User: The binder covers an acidic surface formed by two helices and their adjoining loops on a low molecular weight protein-tyrosine-phosphatase from Varibaculum.

The target sequence is: MTKILFVCTGNICRSVMAQAVATQKSEEEMLDNLFFDSAGVSDEEHGNLPDYRAIQILEEHGWLVPTHYARQIQPSDFEDFDLLLAMTSGHQRALTRMAQRWGADESKVRLYREFDPEGAPGDMEVPDPWYGGAREFADTLEVIERVTPVMLQALSSLS

The starting minibinder is: NRERKRAMKEARESFAEIFRLLRSLGLEPDENPALNELRALYAEFLELARRGDPAWRDAFDRFMALYRRIKAELEQ

What holds them together?

Advisor: The binder's first helix runs from target Met30, Glu27 and Glu28 across to Glu59, Glu60 and His61. Its second reaches target Gln24, Glu27, Glu59, Gly62 and Leu64. All structures and binding effects here are inferred by computation, not observed.

User: With this as the working design, what do the binder substitutions p.Arg12Ile, p.Phe15Arg and p.Leu46Thr do?

Advisor: Arg12 forms a salt bridge with target Glu28 and lies against Gly62 and Trp63. Phe15 covers target Glu59 and Gly62, and Leu46 meets Gln24 and Leu64. Predicted binding is greatly reduced, with no reliable pose. Losing a charge pair and nonpolar surface together may explain it.

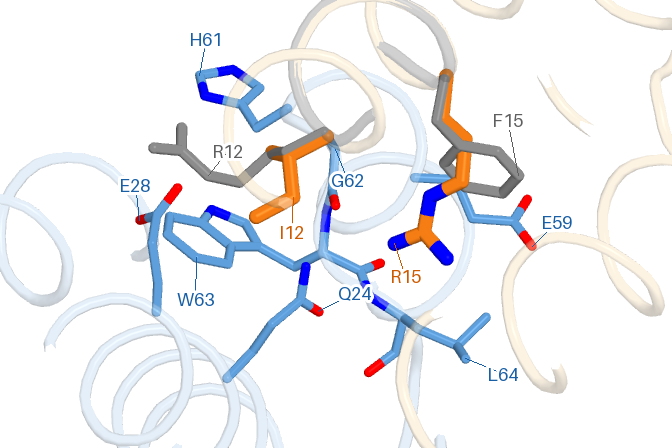
Binder p.Arg12Ile and p.Phe15Arg overlaid on the earlier pose near target Glu28, Glu59 and Trp63, with old side chains gray, new ones orange and target residues blue. Only one of the repeated predictions is pictured each time, with dashes for its possible hydrogen bonds; the discussion ignores those that don't recur across predictions.

User: What about p.Ala16Val with p.Phe19Val?

Advisor: On the first helix, Ala16 touches target His61, while Phe19 spans Glu59 and Glu60. Predicted binding is reduced. Val16 still meets His61, but Val19 reaches only Glu60, and binder Phe15 slips off Gly62. Valine is probably too short to replace the ring.

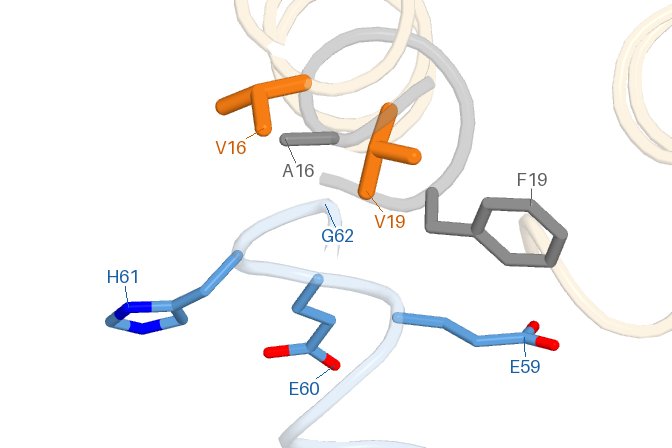
Binder p.Ala16Val and p.Phe19Val beside target Glu59, Glu60 and His61.

User: And p.Arg20Glu, p.Arg39Glu and p.Ala43Thr?

Advisor: Arg20 hydrogen-bonds to the backbone of target Glu60. On the second helix, Arg39 pairs with target Glu59 and Ala43 grazes Leu64. This mutant has sharply reduced predicted binding and no dependable placement. The new carboxylates would likely repel the target's glutamates.

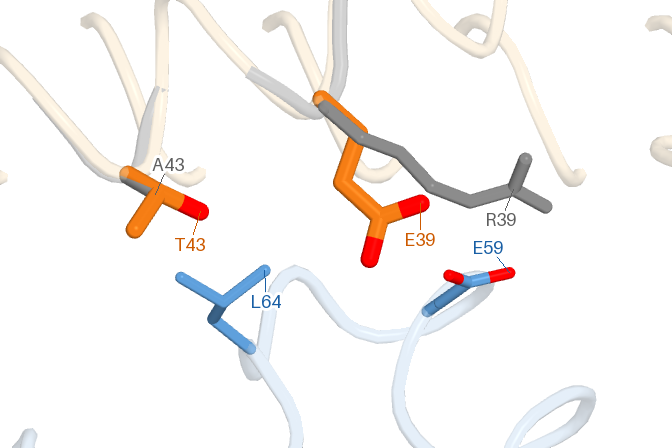
Binder p.Arg39Glu and p.Ala43Thr superimposed on the earlier pose near target Glu59 and Leu64.

User: How does p.Ala16Tyr fare with p.Arg39His and p.Tyr42Leu?

Advisor: Ala16 contacts target His61, and Arg39 bridges to Glu59. Tyr42, on the second helix, rests on target Leu64 and hydrogen-bonds to Gln24 and the Gly62 backbone. Predicted binding is heavily reduced, leaving the pose uncertain. Leucine cannot make those bonds, histidine is mostly uncharged, and Tyr16 may be too bulky.

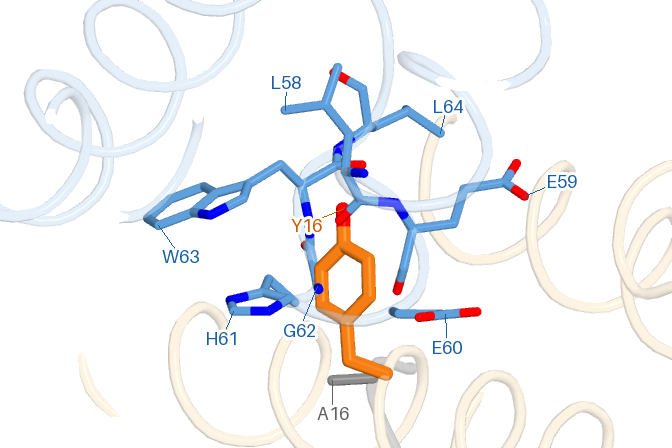
Binder p.Ala16Tyr placed on the earlier pose near target Glu60, His61 and Gly62.

User: Suppose the substitutions are p.Ala43Phe and p.Arg50Tyr.

Advisor: Ala43 only brushes target Leu64, and Arg50, further along that helix, leans on Glu27. The pair leaves predicted binding reduced. Phe43 meets target Glu59, Gly62 and Leu64, and Tyr50 meets Gln24 and Leu64. However, the binder shifts, and its Lys5 trades target Glu29 for Glu27. The rings may displace a better fit.

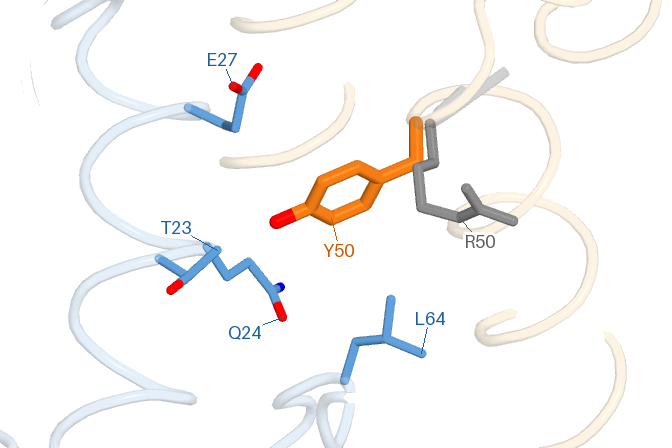
Binder p.Arg50Tyr near target Gln24, Glu27 and Leu64, with the old binder overlaid on the new pose.

User: What happens with p.Ala16Gln and p.Pro29Trp?

Advisor: Ala16 sits against target His61, and Pro29, in a binder loop, skims Tyr52. Here predicted binding is reduced. Gln16 hydrogen-bonds to the His61 backbone and Trp29 reaches target Glu60, but the binder moves, separating its Arg4 from Met30 and its Met8 from Glu28. The new contacts apparently do not compensate.

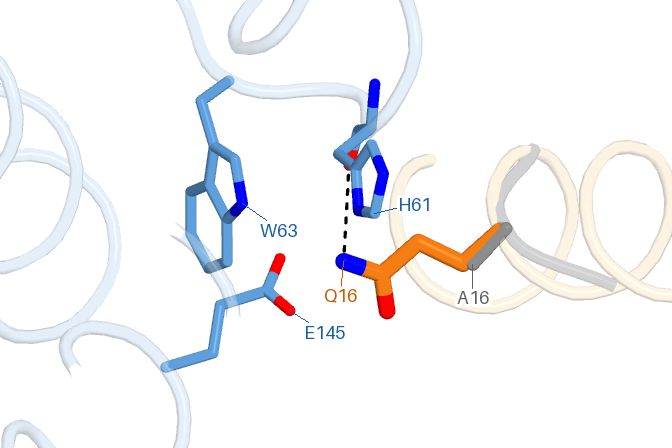
Binder p.Ala16Gln near target His61 and Trp63, with the old binder superimposed on the new pose.

User: Consider p.Arg4Asp, p.Lys9Ser and p.Arg39Asp.

Advisor: Early in the first helix, Arg4 touches target Met30 and Lys9 grazes Glu28, while Arg39 pairs with Glu59. Predicted binding is strongly reduced, and no convincing complex emerges. The binder becomes much more negative, which probably suits this acidic surface poorly.

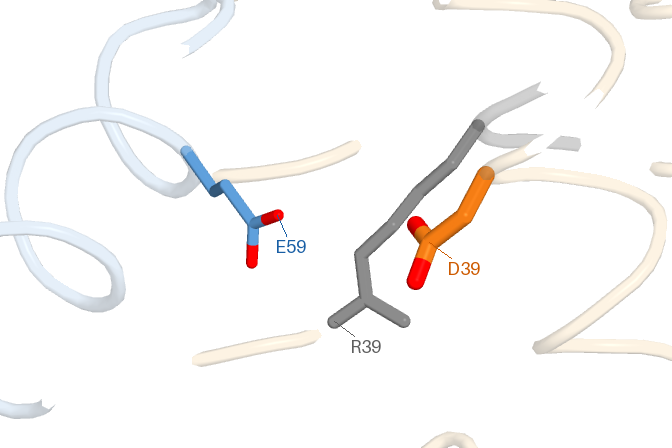
Binder p.Arg39Asp overlaid on the earlier pose beside target Glu59.

User: And p.Arg4Glu with p.Arg39Met?

Advisor: These replace the arginines contacting target Met30 and Glu59, respectively. The result is greatly reduced predicted binding, without a trustworthy pose. Methionine is long but cannot form a salt bridge, and Glu4 brings negative charge toward an acidic loop. Either could contribute.

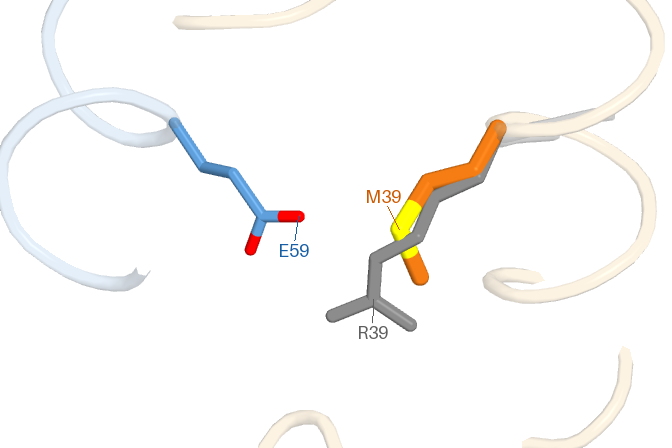
Binder p.Arg39Met set onto the earlier pose beside target Glu59.

User: What of p.Lys5Arg, p.Arg39Gln and p.Ala43Glu?

Advisor: Lys5, on the first helix, pairs with target Glu29 and touches Met30. Arg39 pairs with Glu59, and Ala43 brushes Leu64. Together the substitutions leave predicted binding reduced. Arg5 lies along target Glu28, Glu29 and Met30 without a salt bridge, while Gln39 and Glu43 hardly engage. Binder Phe15 and Phe19 also lose Glu59, suggesting that Arg39 helps position it.

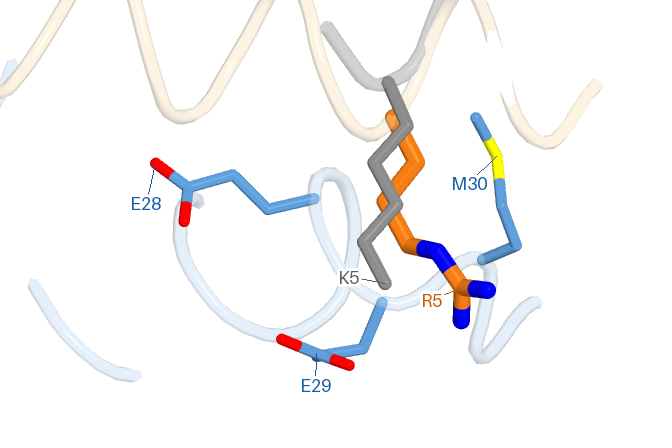
Binder p.Lys5Arg beside target Glu28, Glu29 and Met30.

User: How about p.Arg12Tyr, p.Ala16Glu and p.Tyr42Arg?

Advisor: Arg12 bridges to target Glu28, Ala16 meets His61, and Tyr42 bonds to Gln24 and Gly62. Predicted binding is severely reduced, and the docking is unresolved. Tyr12 cannot supply the charge, Glu16 adds an acid near target Glu60, and flexible Arg42 may replace the ring poorly.

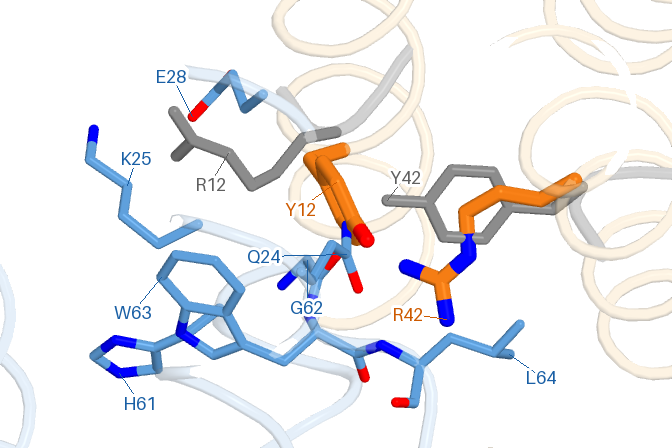
Binder p.Arg12Tyr and p.Tyr42Arg overlaid on the earlier pose near target Gln24, Glu28 and Gly62.

User: What does p.Arg4Leu do alongside p.Ala16Tyr?

Advisor: Arg4 rests on target Met30, and Ala16 on His61. Predicted binding is reduced substantially, with no credible pose. Both mutants containing Tyr16 behave this way, consistent with crowding, although neither isolates it.

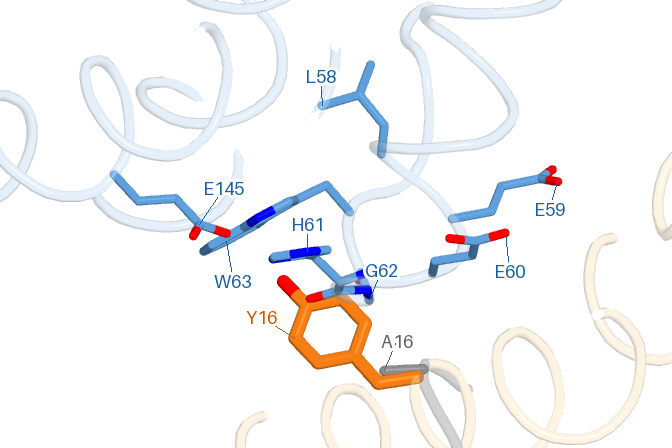
Binder p.Ala16Tyr superimposed on the earlier pose near target His61 and Trp63.

User: And p.Met8Phe with p.Arg23Ser?

Advisor: Both are on the first helix, where Met8 lies across target Glu27 and Glu28 and Arg23 forms a salt bridge with Glu60. Predicted binding is improved, and this mutant becomes the working design. Phe8 retains both glutamates and adds target Met30, while Ser23 hydrogen-bonds to Glu60. The broader nonpolar contact plausibly helps, but the two effects cannot be separated.

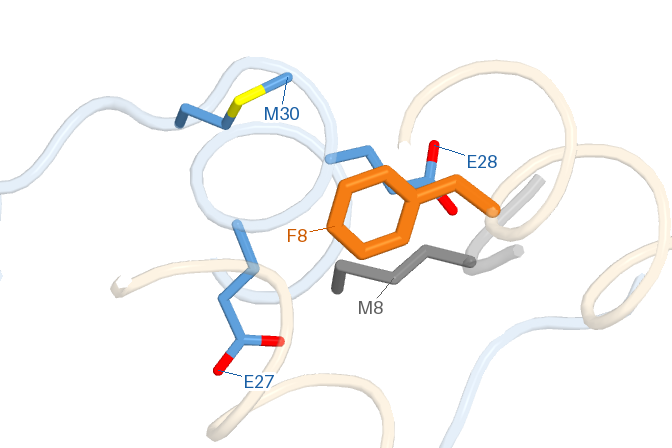
Binder p.Met8Phe beside target Glu27, Glu28 and Met30.

User: From there, what do p.Phe15Val and p.Phe19Tyr do?

Advisor: Phe15 covers target Glu59 and Gly62, and Phe19 covers Glu59 and Glu60. Against the new working design, predicted binding is greatly reduced. Tyr19 adds a hydrogen bond to Glu59, but Val15 keeps only Gly62. Binder Arg20 loses Glu60 and Phe8 loses Met30, so shrinking position 15 may unsettle the helix's fit.

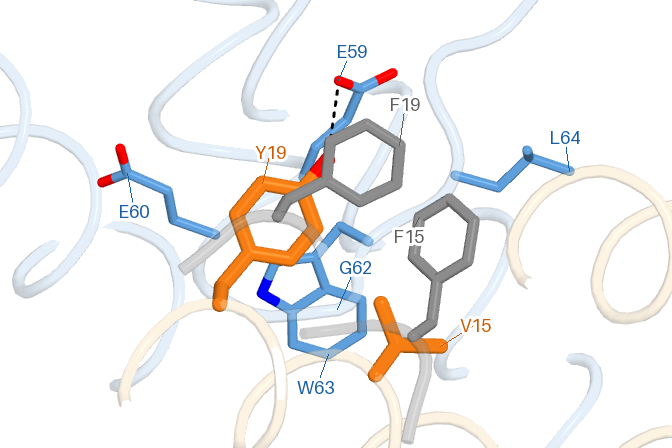
Binder p.Phe15Val and p.Phe19Tyr near target Glu59, Glu60 and Gly62.

User: What about p.Arg4Ala, p.Phe19Trp and p.Tyr42Phe?

Advisor: Arg4 contacts target Met30, Phe19 spans Glu59 and Glu60, and Tyr42 bonds to Gln24 and Gly62. Predicted binding is sharply reduced. Ala4 still touches Met30, and Trp19 extends to target Gln56, but binder Ser23 loses its bond to Glu60. Phe42 keeps only Leu64, making the missing hydroxyl a likely contributor.

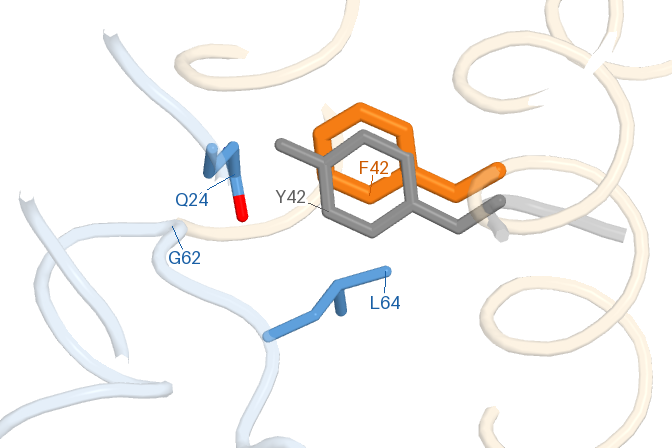
Binder p.Tyr42Phe near target Gln24, Gly62 and Leu64.

User: How do p.Arg6Glu, p.Arg12Lys and p.Asn32Phe fare?

Advisor: Arg6 on the first helix and Asn32 in a loop make no lasting target contact. Arg12 pairs with target Glu28 but also approaches the positive Lys25. Predicted binding is improved, so all three substitutions enter the working design. Lys12 keeps Glu28, Gly62 and Trp63 without the close approach to Lys25, possibly easing repulsion. Binder Arg50 gains target Met30, although Lys5 loses its bridge to Glu29. Glu6 and Phe32 stay off the interface, so contacts cannot explain any part they play.

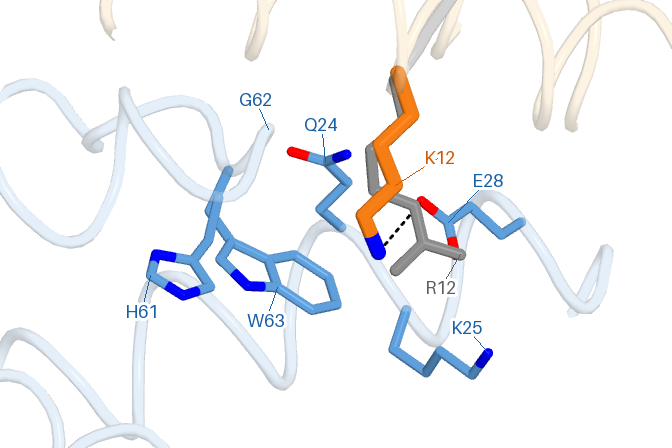
Binder p.Arg12Lys near target Lys25, Glu28 and Trp63.

User: And p.Phe8His with p.Tyr42Thr?

Advisor: Phe8 spans target Glu27, Glu28 and Met30, while Tyr42 engages Gln24, Gly62 and Leu64. Predicted binding is heavily reduced, with no settled pose. Histidine is smaller and more polar than phenylalanine, and threonine's hydroxyl probably cannot reach as far as tyrosine's.

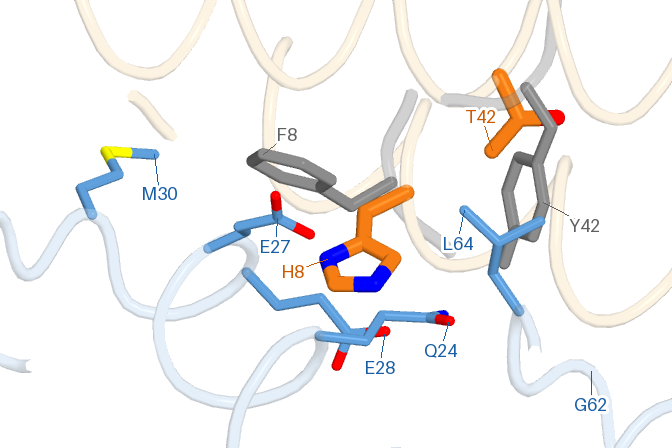
Binder p.Phe8His and p.Tyr42Thr overlaid on the earlier pose near target Gln24, Met30 and Leu64.

User: What happens with p.Ala16Gln, p.Ala43Asn and p.Leu46His?

Advisor: Ala16 meets target His61, Ala43 grazes Leu64, and Leu46 lies against Gln24 and Leu64. This mutant shows greatly reduced predicted binding. Gln16 hydrogen-bonds to the target's Glu60 backbone, Asn43 contacts Leu64, and His46 bonds to Glu27 but leaves Leu64. Binder Lys12 also loses its bridge to Glu28. The added polar contacts seem a poor trade for these losses.

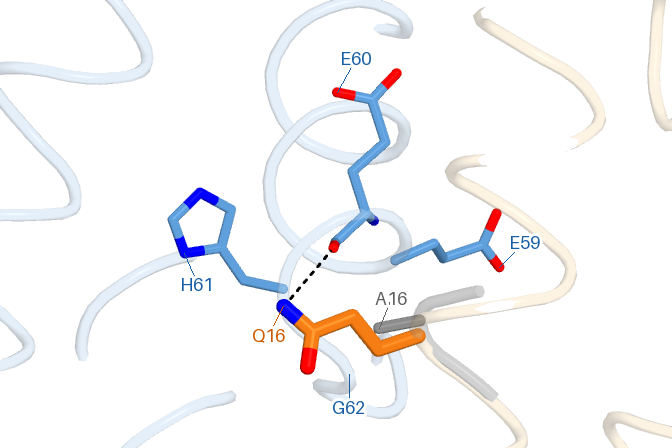
Binder p.Ala16Gln near target Glu60, His61 and Gly62.

User: Which design is best overall?

Advisor: It carries p.Arg6Glu, p.Met8Phe, p.Arg12Lys, p.Arg23Ser and p.Asn32Phe. Its predicted binding is greatly improved over the start, and its interface is modelled with confidence.

Its sequence is: NRERKEAFKEAKESFAEIFRLLSSLGLEPDEFPALNELRALYAEFLELARRGDPAWRDAFDRFMALYRRIKAELEQ

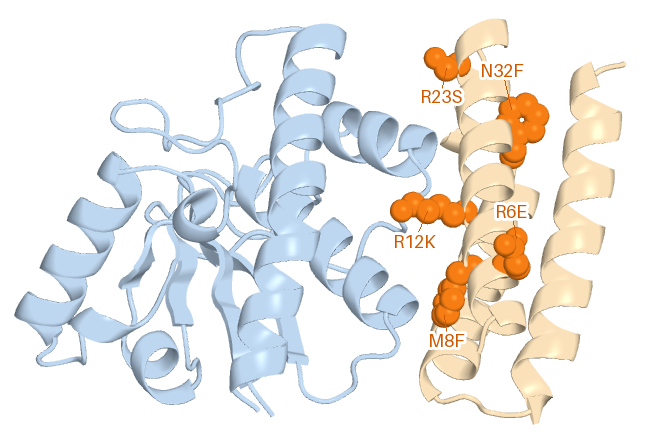
The final complex, with the target pale blue, the binder pale orange and side chains that differ from the start as orange spheres.

User: What does this target want from a binder?

Advisor: The predictions favor aromatic and nonpolar side chains supported by well-placed positive charges. Binder Phe8 covers target Glu27, Glu28 and Met30, Phe15 and Phe19 cover the stretch from Glu59 to Gly62, and Leu46 meets Leu64. Binder Tyr42 supplies both a ring and a hydroxyl for target Gln24 and the Gly62 backbone.

Binder Lys12 and Arg39 pair with target Glu28 and Glu59, Arg20 and Ser23 hydrogen-bond to Glu60, and Arg4 and Arg50 flank Met30. Small alanines suit binder positions 16 and 43.

The predictions disfavor acids at binder positions 4, 20 and 39, smaller side chains at 15 and 19, added bulk at 16, polar residues at 46, and replacing Tyr42. Because every mutant combines substitutions, these preferences remain inferences.